# A nanobody at the helices and strands of a Vibrio lipoprotein

The target, a Vibrio ABC-type transport auxiliary lipoprotein component domain-containing protein: MPHSVDAPKLEIEFEQFNGSYTGNAELKGSWKLGEKQGEFDIEEPLAEDGYPALVTALSQGLTSLLADIQQQAN

The starting nanobody: QVKLQQSGGGLVQPGGSLRLSCAASESLSVLYMYGWYRQAPGNQRELVATIDSGGYTLYADSVKGRFTISRDNAKNTVYLQMNNLEPGDTAVYYCNLIVYSLGGPPVDYWGQGTQVTVSS

Modelled complex:
């Protein structure tokens, strides 16, 4: 499909992408989308103990991050 | 539209090694997370290891120190190096890819599965 596609590239640099001793997933870093940029510091609570819940919370955090970036890019 | 093609399973004795491969049909330029899952007969599927687009890795406690997830960007391929295999590692292993995009929900893709059997 031919388009004049000039969608800006999203660049994300993570400072933190891990679980904390306080029981949260931590996503911290910076993003750049075209001429816009920002920082993020997101904590997502784990639904239960264990590695699968941490990965779920990190995935939830990524979804929230993208929603926040989309909001700021509008 | 991303397709995941797995390879590398088989039969191995305890203490042996295998490397699983999962090749994506497209080059990825978005935020993503690869995962390896496994399911043994009679058990629920469990998450084994993940690697994201920035190279950050996480491992289940049961495999930490024995398994290594890695990615070759030039080949659009994720690997699971499995060392010091135990009978409890016997399972069908599945490659998972989650792609995150602005303006839409995450999209999951799954490989076809490959059998790993650890038996003396």
């Amino acid at each position: 499909m031919p388009h004049s596609v000039d969608a800006p590239k999203l660049e994300i640099e993570f400072e933190q992408f891990n679980g904390s001793y306080t029981g949260n997933a931590e996503l911290k870093g910076s993003w750049k989308l075209g001429e816009k940029q920002g920082e993020f510091d997101i904590e997502e609570p784990l639904a239960e103990d264990g590695y699968p819940a941490l990965v779920t919370a990190l995935s939830q955090g990524l979804t929230s991050l993208l929603a926040d970036i989309q909001q700021q890019a509008n | 539209q991303v397709k995941l093609q797995q390879s590398g399973g088989g039969l191995v004795q305890p203490g042996g090694s295998l490397r699983l491969s999962c090749a994506a049909s497209e080059s990825l330029s978005v935020l993503y997370m690869y995962g390896w899952y496994r399911q043994a007969p009679g058990n629920q599927r469990e998450l084994v290891a993940t690697i994201d687009s920035g190279g950050y890795t996480l491992y289940a406690d049961s495999v930490k120190g024995r398994f290594t997830i890695s990615r070759d960007n030039a080949k659009n391929t994720v690997y699971l190096q499995m060392n010091n295999l135990e009978p409890g590692d016997t399972a069908v292993y599945y490659c998972n890819l989650i792609v995150y995009s602005l303006g839409g929900p995450p999209v999951d893709y799954w490989g076809q599965g490959t059998q790993v059997t650890v038996s003396s």

The target's site has a helical part, from Tyr51 to Gln70, beside strands carrying Leu10, Ile12, Phe14, Phe17 and Leu33. It is mostly hydrophobic, with a few polar groups such as Ser59.

All structures and outcomes here come from computation, not from measurement. Each mutant is compared with the baseline, the best design so far. Changes always refer to the binder, and numbering is sequential along each chain rather than by an antibody scheme.

## The leucine-rich surface

Binder Leu31, in CDR1, rests on target Ile12, Leu62 and Leu66. Introducing L31W lowers the predicted affinity. No reliable pose emerges; the indole may be too bulky for this spot.

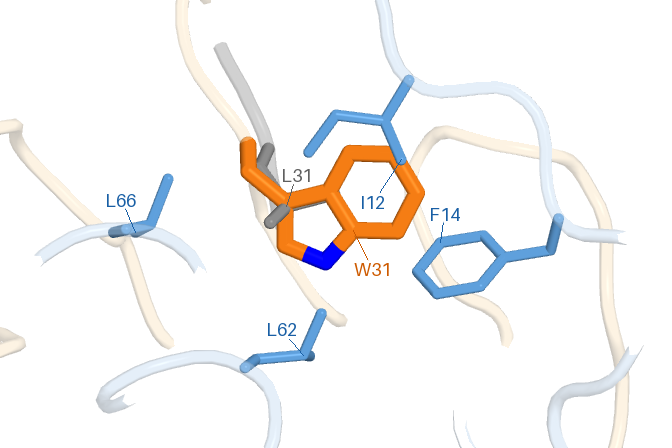
L31W beside target Ile12, Phe14, Leu62 and Leu66, with the old side chain gray, the new one orange and target residues blue. These views use one predicted model apiece and draw its polar contacts as dashes; a bond that most other predictions lack is treated as absent in the text.

Y100R replaces a CDR3 tyrosine that hydrogen-bonds to target Ser59 and packs against it, Leu62 and Leu66. The predicted effect is much weaker binding. The mutant cannot be placed with confidence, plausibly because a charge suits these leucines poorly.

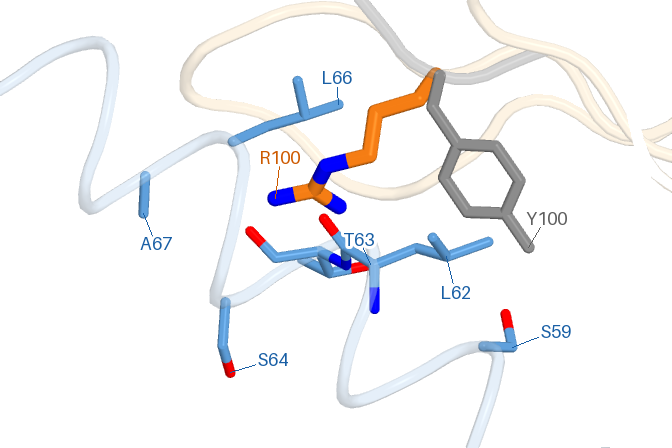
Y100R laid onto the baseline pose, near target Ser59, Leu62 and Leu66.

Y59K, L102F and G103E come together. Binder Tyr59 grazes target Tyr51, Leu102 covers target Leu10, Leu33, Leu66, Ile69 and Gln70, and the Gly103 backbone hydrogen-bonds to that glutamine. Should these changes be made, predicted recognition will continue about unaltered. Lys59 stays peripheral, Glu103 makes no lasting contact, and Phe102 keeps every partner except target Leu33. Another hydrophobic residue seems acceptable at 102.

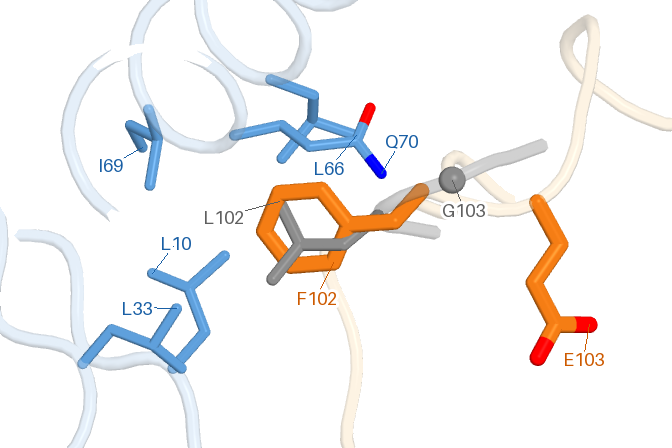
L102F and G103E with target Leu10, Leu33, Leu66, Ile69 and Gln70.

Binder Leu58, in CDR2, packs on target Tyr51 and hydrogen-bonds to it through the backbone. The binder bearing L58M is predicted to stick about as well as the baseline. Methionine loses the bond but also reaches target Leu54 and Leu58, perhaps an even trade.

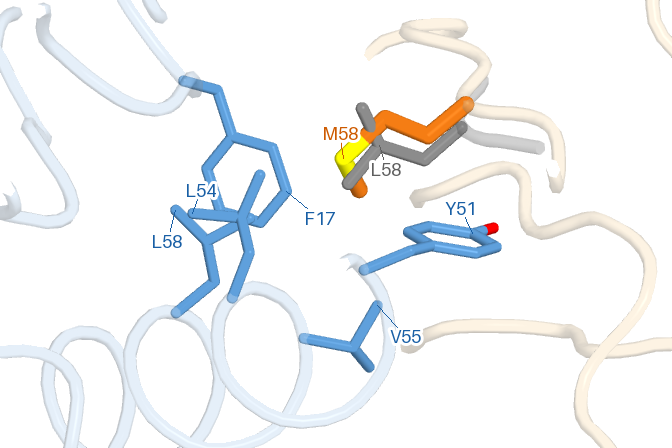
L58M with target Tyr51, Leu54 and Leu58.

Consider L102D, at the binder leucine lying between target Leu10 and Ile69 and their neighbours. It greatly worsens predicted binding and leaves no dependable pose. Burying a carboxylate among hydrocarbons is probably too costly.

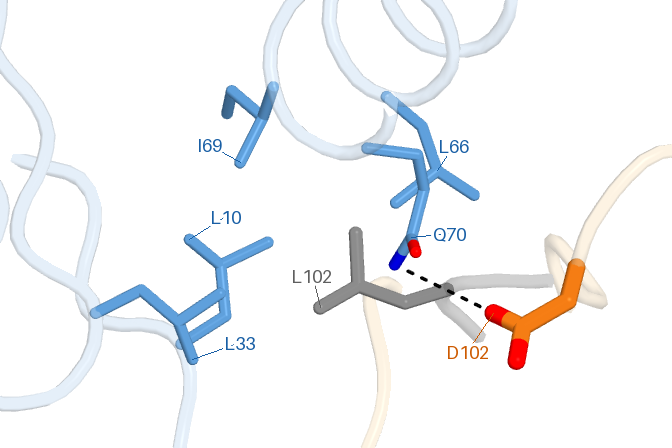
L102D with target Leu10, Leu33, Leu66, Ile69 and Gln70.

## CDR2 and the neighbouring loops

T50Y, G54A and Y56F all fall in CDR2. Binder Thr50 touches target Val55 and makes a backbone hydrogen bond to Tyr51, Gly54 has no steady partner, and Tyr56 lies on target Phe17. Introducing the three greatly raises predicted affinity, and this mutant becomes the baseline. Tyr50 keeps only the Val55 contact, Ala54 meets target Phe14 and Phe17, and Phe56 spreads over target Phe17, Asn18, Leu54 and Leu58. Broader hydrophobic burial is a likely reason, though no single change can be credited.

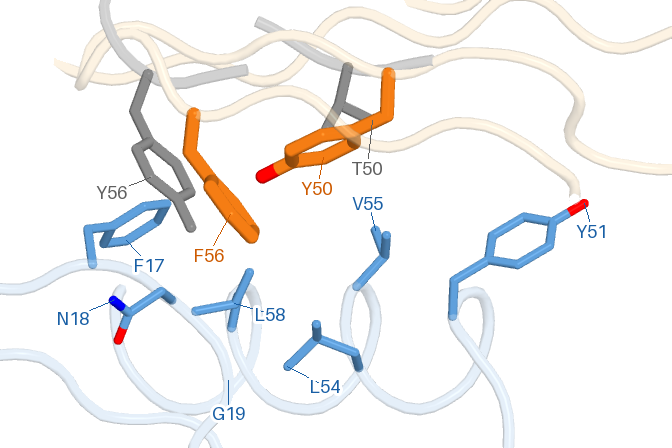
Y56F and T50Y with target Phe17, Asn18, Leu54, Val55 and Leu58.

D52L, Y100F and S101T alter binder Asp52, on target Phe17; Tyr100, bonded to target Ser59; and Ser101, which brushes target Leu66. The likely effect is that binding gets weaker. Leu52 and Thr101 keep their predecessors' contacts, while Phe100 still packs but has no hydroxyl for Ser59. That lost bond may contribute.

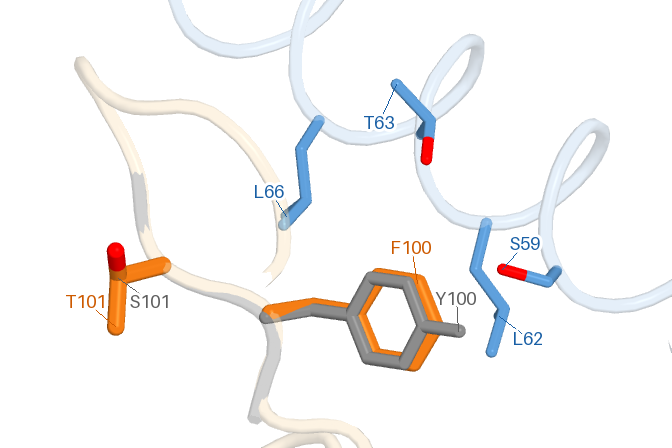
Y100F and S101T with target Ser59, Leu62, Thr63 and Leu66.

V30M, F56L and Y59L replace binder Val30, on target Leu10; Phe56, on the patch around target Phe17; and the peripheral Tyr59. Should they be made, modelled recognition will stay much the same. Met30 only skims Leu10, and Leu56 retains just Phe17. The contacts do not explain why these losses cost so little.

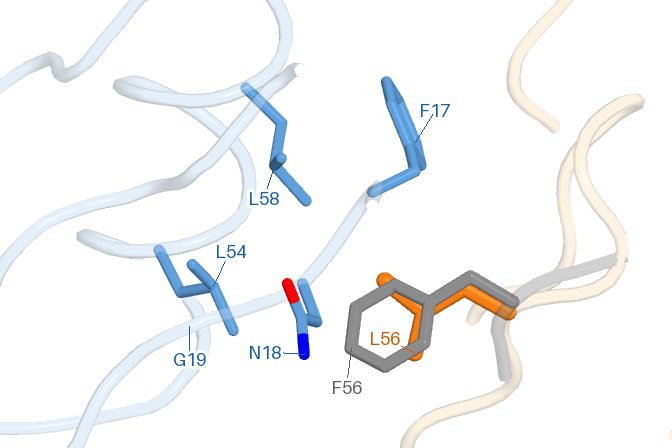
F56L with target Phe17, Asn18, Leu54 and Leu58.

Binder Met33 now touches target Leu58 and Ser59, Tyr50 touches target Val55, and Phe56 covers target Phe17. The binder bearing M33V, Y50E and F56I is expected to stick far worse than the baseline. No trustworthy pose results. A charge beside Val55 is one suspect, but reshaping the other two side chains could also matter.

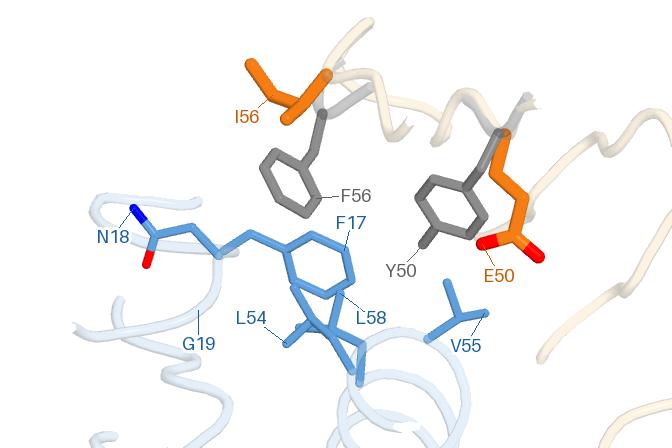
F56I and Y50E laid onto the baseline pose, near target Phe17, Leu54, Val55 and Leu58.

Consider F56Y, Y59D and P106L: binder Phe56 sits on target Phe17, while Tyr59 and Pro106 hardly reach target Tyr51 and Thr63. Predicted binding worsens sharply, and the pose is uncertain. The starting design accommodates Tyr56, so its hydroxyl is not an obvious explanation, and the cause remains open.

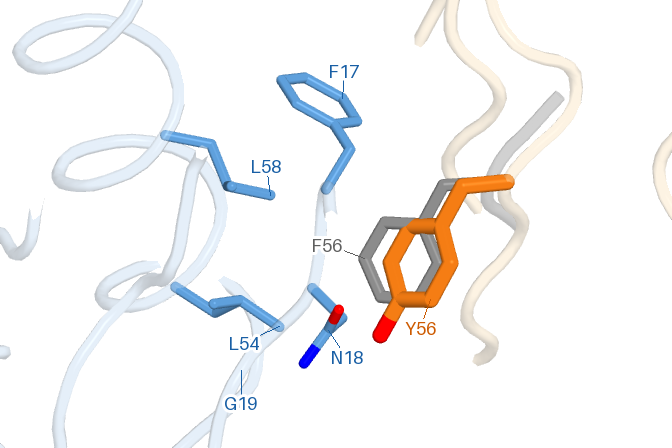
F56Y with target Phe17, Asn18, Leu54 and Leu58.

Binder Leu58 at this stage touches target Leu54. Introducing L58I raises predicted affinity, and the change is carried forward. Ile58 adds target Tyr51, which also gains a hydrogen bond from framework Lys64 while losing one from binder Leu47. Branching nearer the backbone may fit this helical surface better.

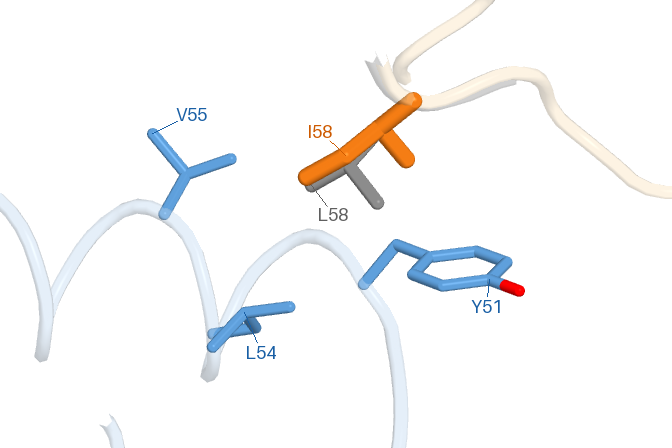
L58I with target Tyr51, Leu54 and Val55.

## From the target's phenylalanines to Ser59

D52I replaces the binder aspartate lying against target Phe17. The predicted effect is that binding gets much weaker. Ile52 still touches Phe17, but binder Met33, Tyr50 and Ala54 each lose a contact. The branched side chain may disturb its neighbours in this setting.

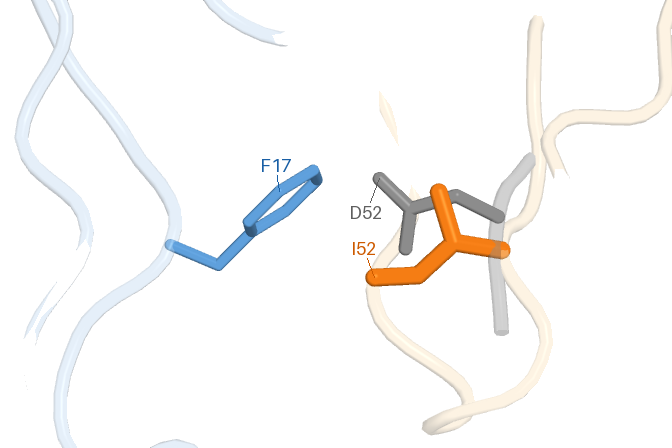
D52I beside target Phe17.

Binder Tyr100 still bonds to target Ser59 and packs on Leu62. Should Y100L be made, predicted recognition will deteriorate greatly. Leucine touches target Leu62, Thr63 and Leu66 but leaves Ser59. Hydrophobic contact alone apparently cannot replace a ring with a hydroxyl.

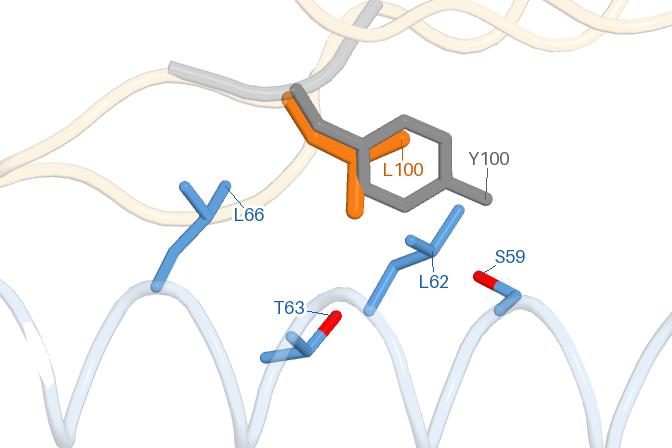
Y100L with target Ser59, Leu62, Thr63 and Leu66.

Y50V, D52I and D108E replace binder Tyr50, on target Val55; Asp52, on target Phe17; and Asp108, which has no steady contact. This mutant is predicted to stick better than the baseline and takes its place. Val50 keeps Val55, Ile52 reaches both target Phe14 and Phe17, and Glu108 stays uninvolved. Since D52I alone is strongly unfavorable, context matters: the smaller residue at 50 may make room for it, although Glu108 is not tested separately.

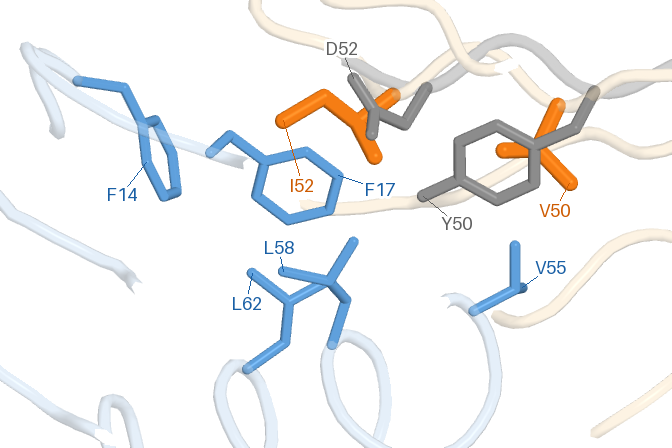
D52I and Y50V with target Phe14, Phe17, Val55, Leu58 and Leu62.

Consider M33W, at a CDR1 methionine now resting on target Val55. It greatly worsens computed binding. Tryptophan adds target Phe17, Leu58, Ser59 and Leu62, yet binder Lys64 loses its bond to target Tyr51, and binder Tyr100 its packing on Ser59. The large ring probably gains contacts by displacing others.

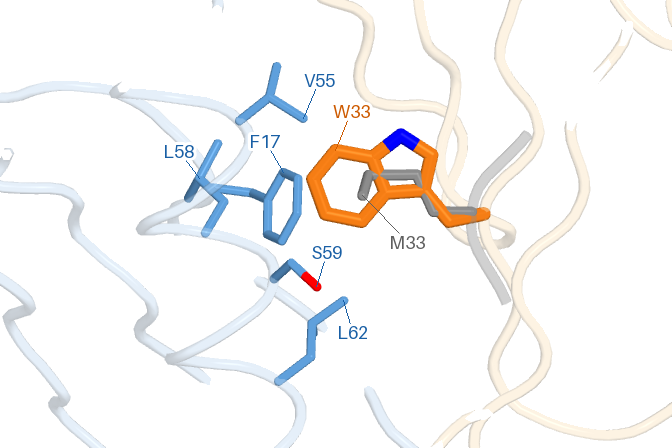
M33W with target Phe17, Val55, Leu58, Ser59 and Leu62.

Binder Ala54 touches target Phe14, Phe56 spans target Phe14, Gln16 and Phe17, and Gly103 grazes target Gln70. Introducing A54H, F56P and G103K sharply lowers predicted affinity. His54 shifts to target Ile12, Pro56 loses Gln16, and Lys103 remains marginal. A larger residue at 54 and a proline-constrained backbone may both distort CDR2.

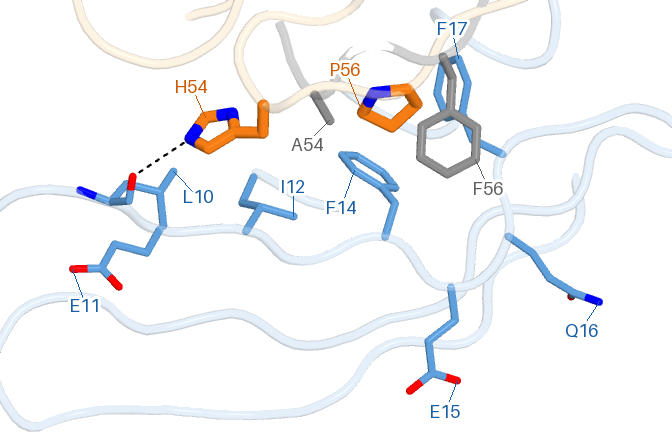
F56P and A54H with target Ile12, Phe14, Gln16 and Phe17.

A54W, Y100Q and S101L replace binder Ala54, on target Phe14; Tyr100, on target Ser59 and Leu62; and Ser101, just within reach of target Leu66. The expected effect is far weaker binding, with no credible pose. Losing the tyrosine fits earlier results, but crowding at 54 could contribute too.

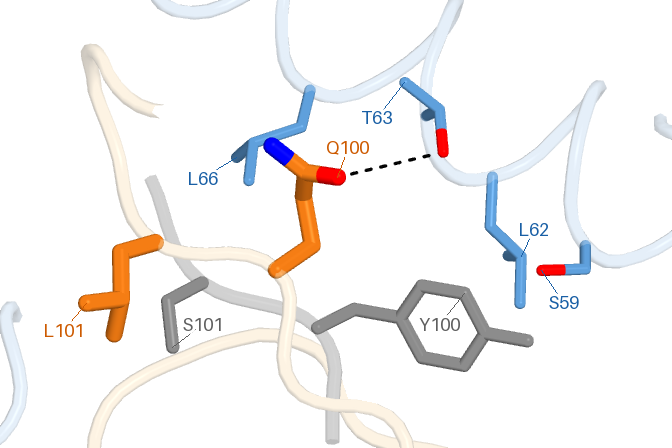
Y100Q and S101L with target Ser59, Leu62, Thr63 and Leu66.

## The whole interface

The best design carries T50V, D52I, G54A, Y56F, L58I and D108E. Its modelled interface is confident, and it is predicted to bind far better than the start.

Its sequence: QVKLQQSGGGLVQPGGSLRLSCAASESLSVLYMYGWYRQAPGNQRELVAVIISAGFTIYADSVKGRFTISRDNAKNTVYLQMNNLEPGDTAVYYCNLIVYSLGGPPVEYWGQGTQVTVSS

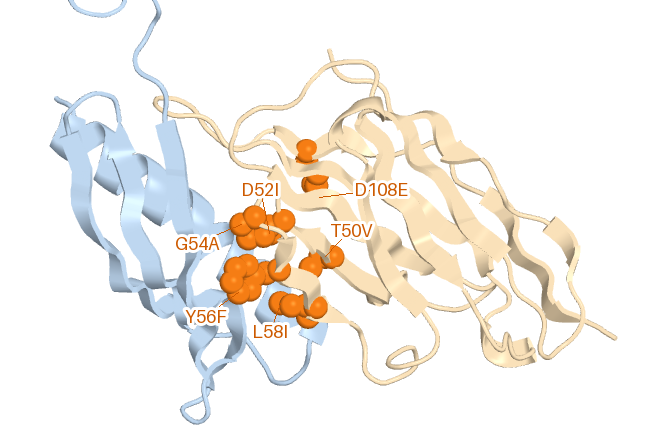
The final complex, with the target pale blue, the binder pale orange and side chains that differ from the start as orange spheres.

The predictions favor a closely fitted hydrophobic surface with a few polar anchors. In CDR3, they favor Tyr100, whose ring packs on target Leu62 while its hydroxyl can reach Ser59; every mutant replacing it fares worse. Binder position 102 suits leucine, or apparently phenylalanine, against target Leu10, Leu66 and Ile69. In CDR1, Leu31 and Met33 are preferred to tryptophan.

In CDR2, the favored set is Ile52, a small Ala54 and Phe56 against target Phe14 and Phe17, with Val50 on target Val55. Binder Ile58 packs on target Tyr51, which framework Lys64 holds by a hydrogen bond.

The predictions argue against charges at binder positions 100 and 102, oversized rings in CDR1, and Ile52 alongside Tyr50. Added contacts appear to help only when the neighbouring side chains can still fit.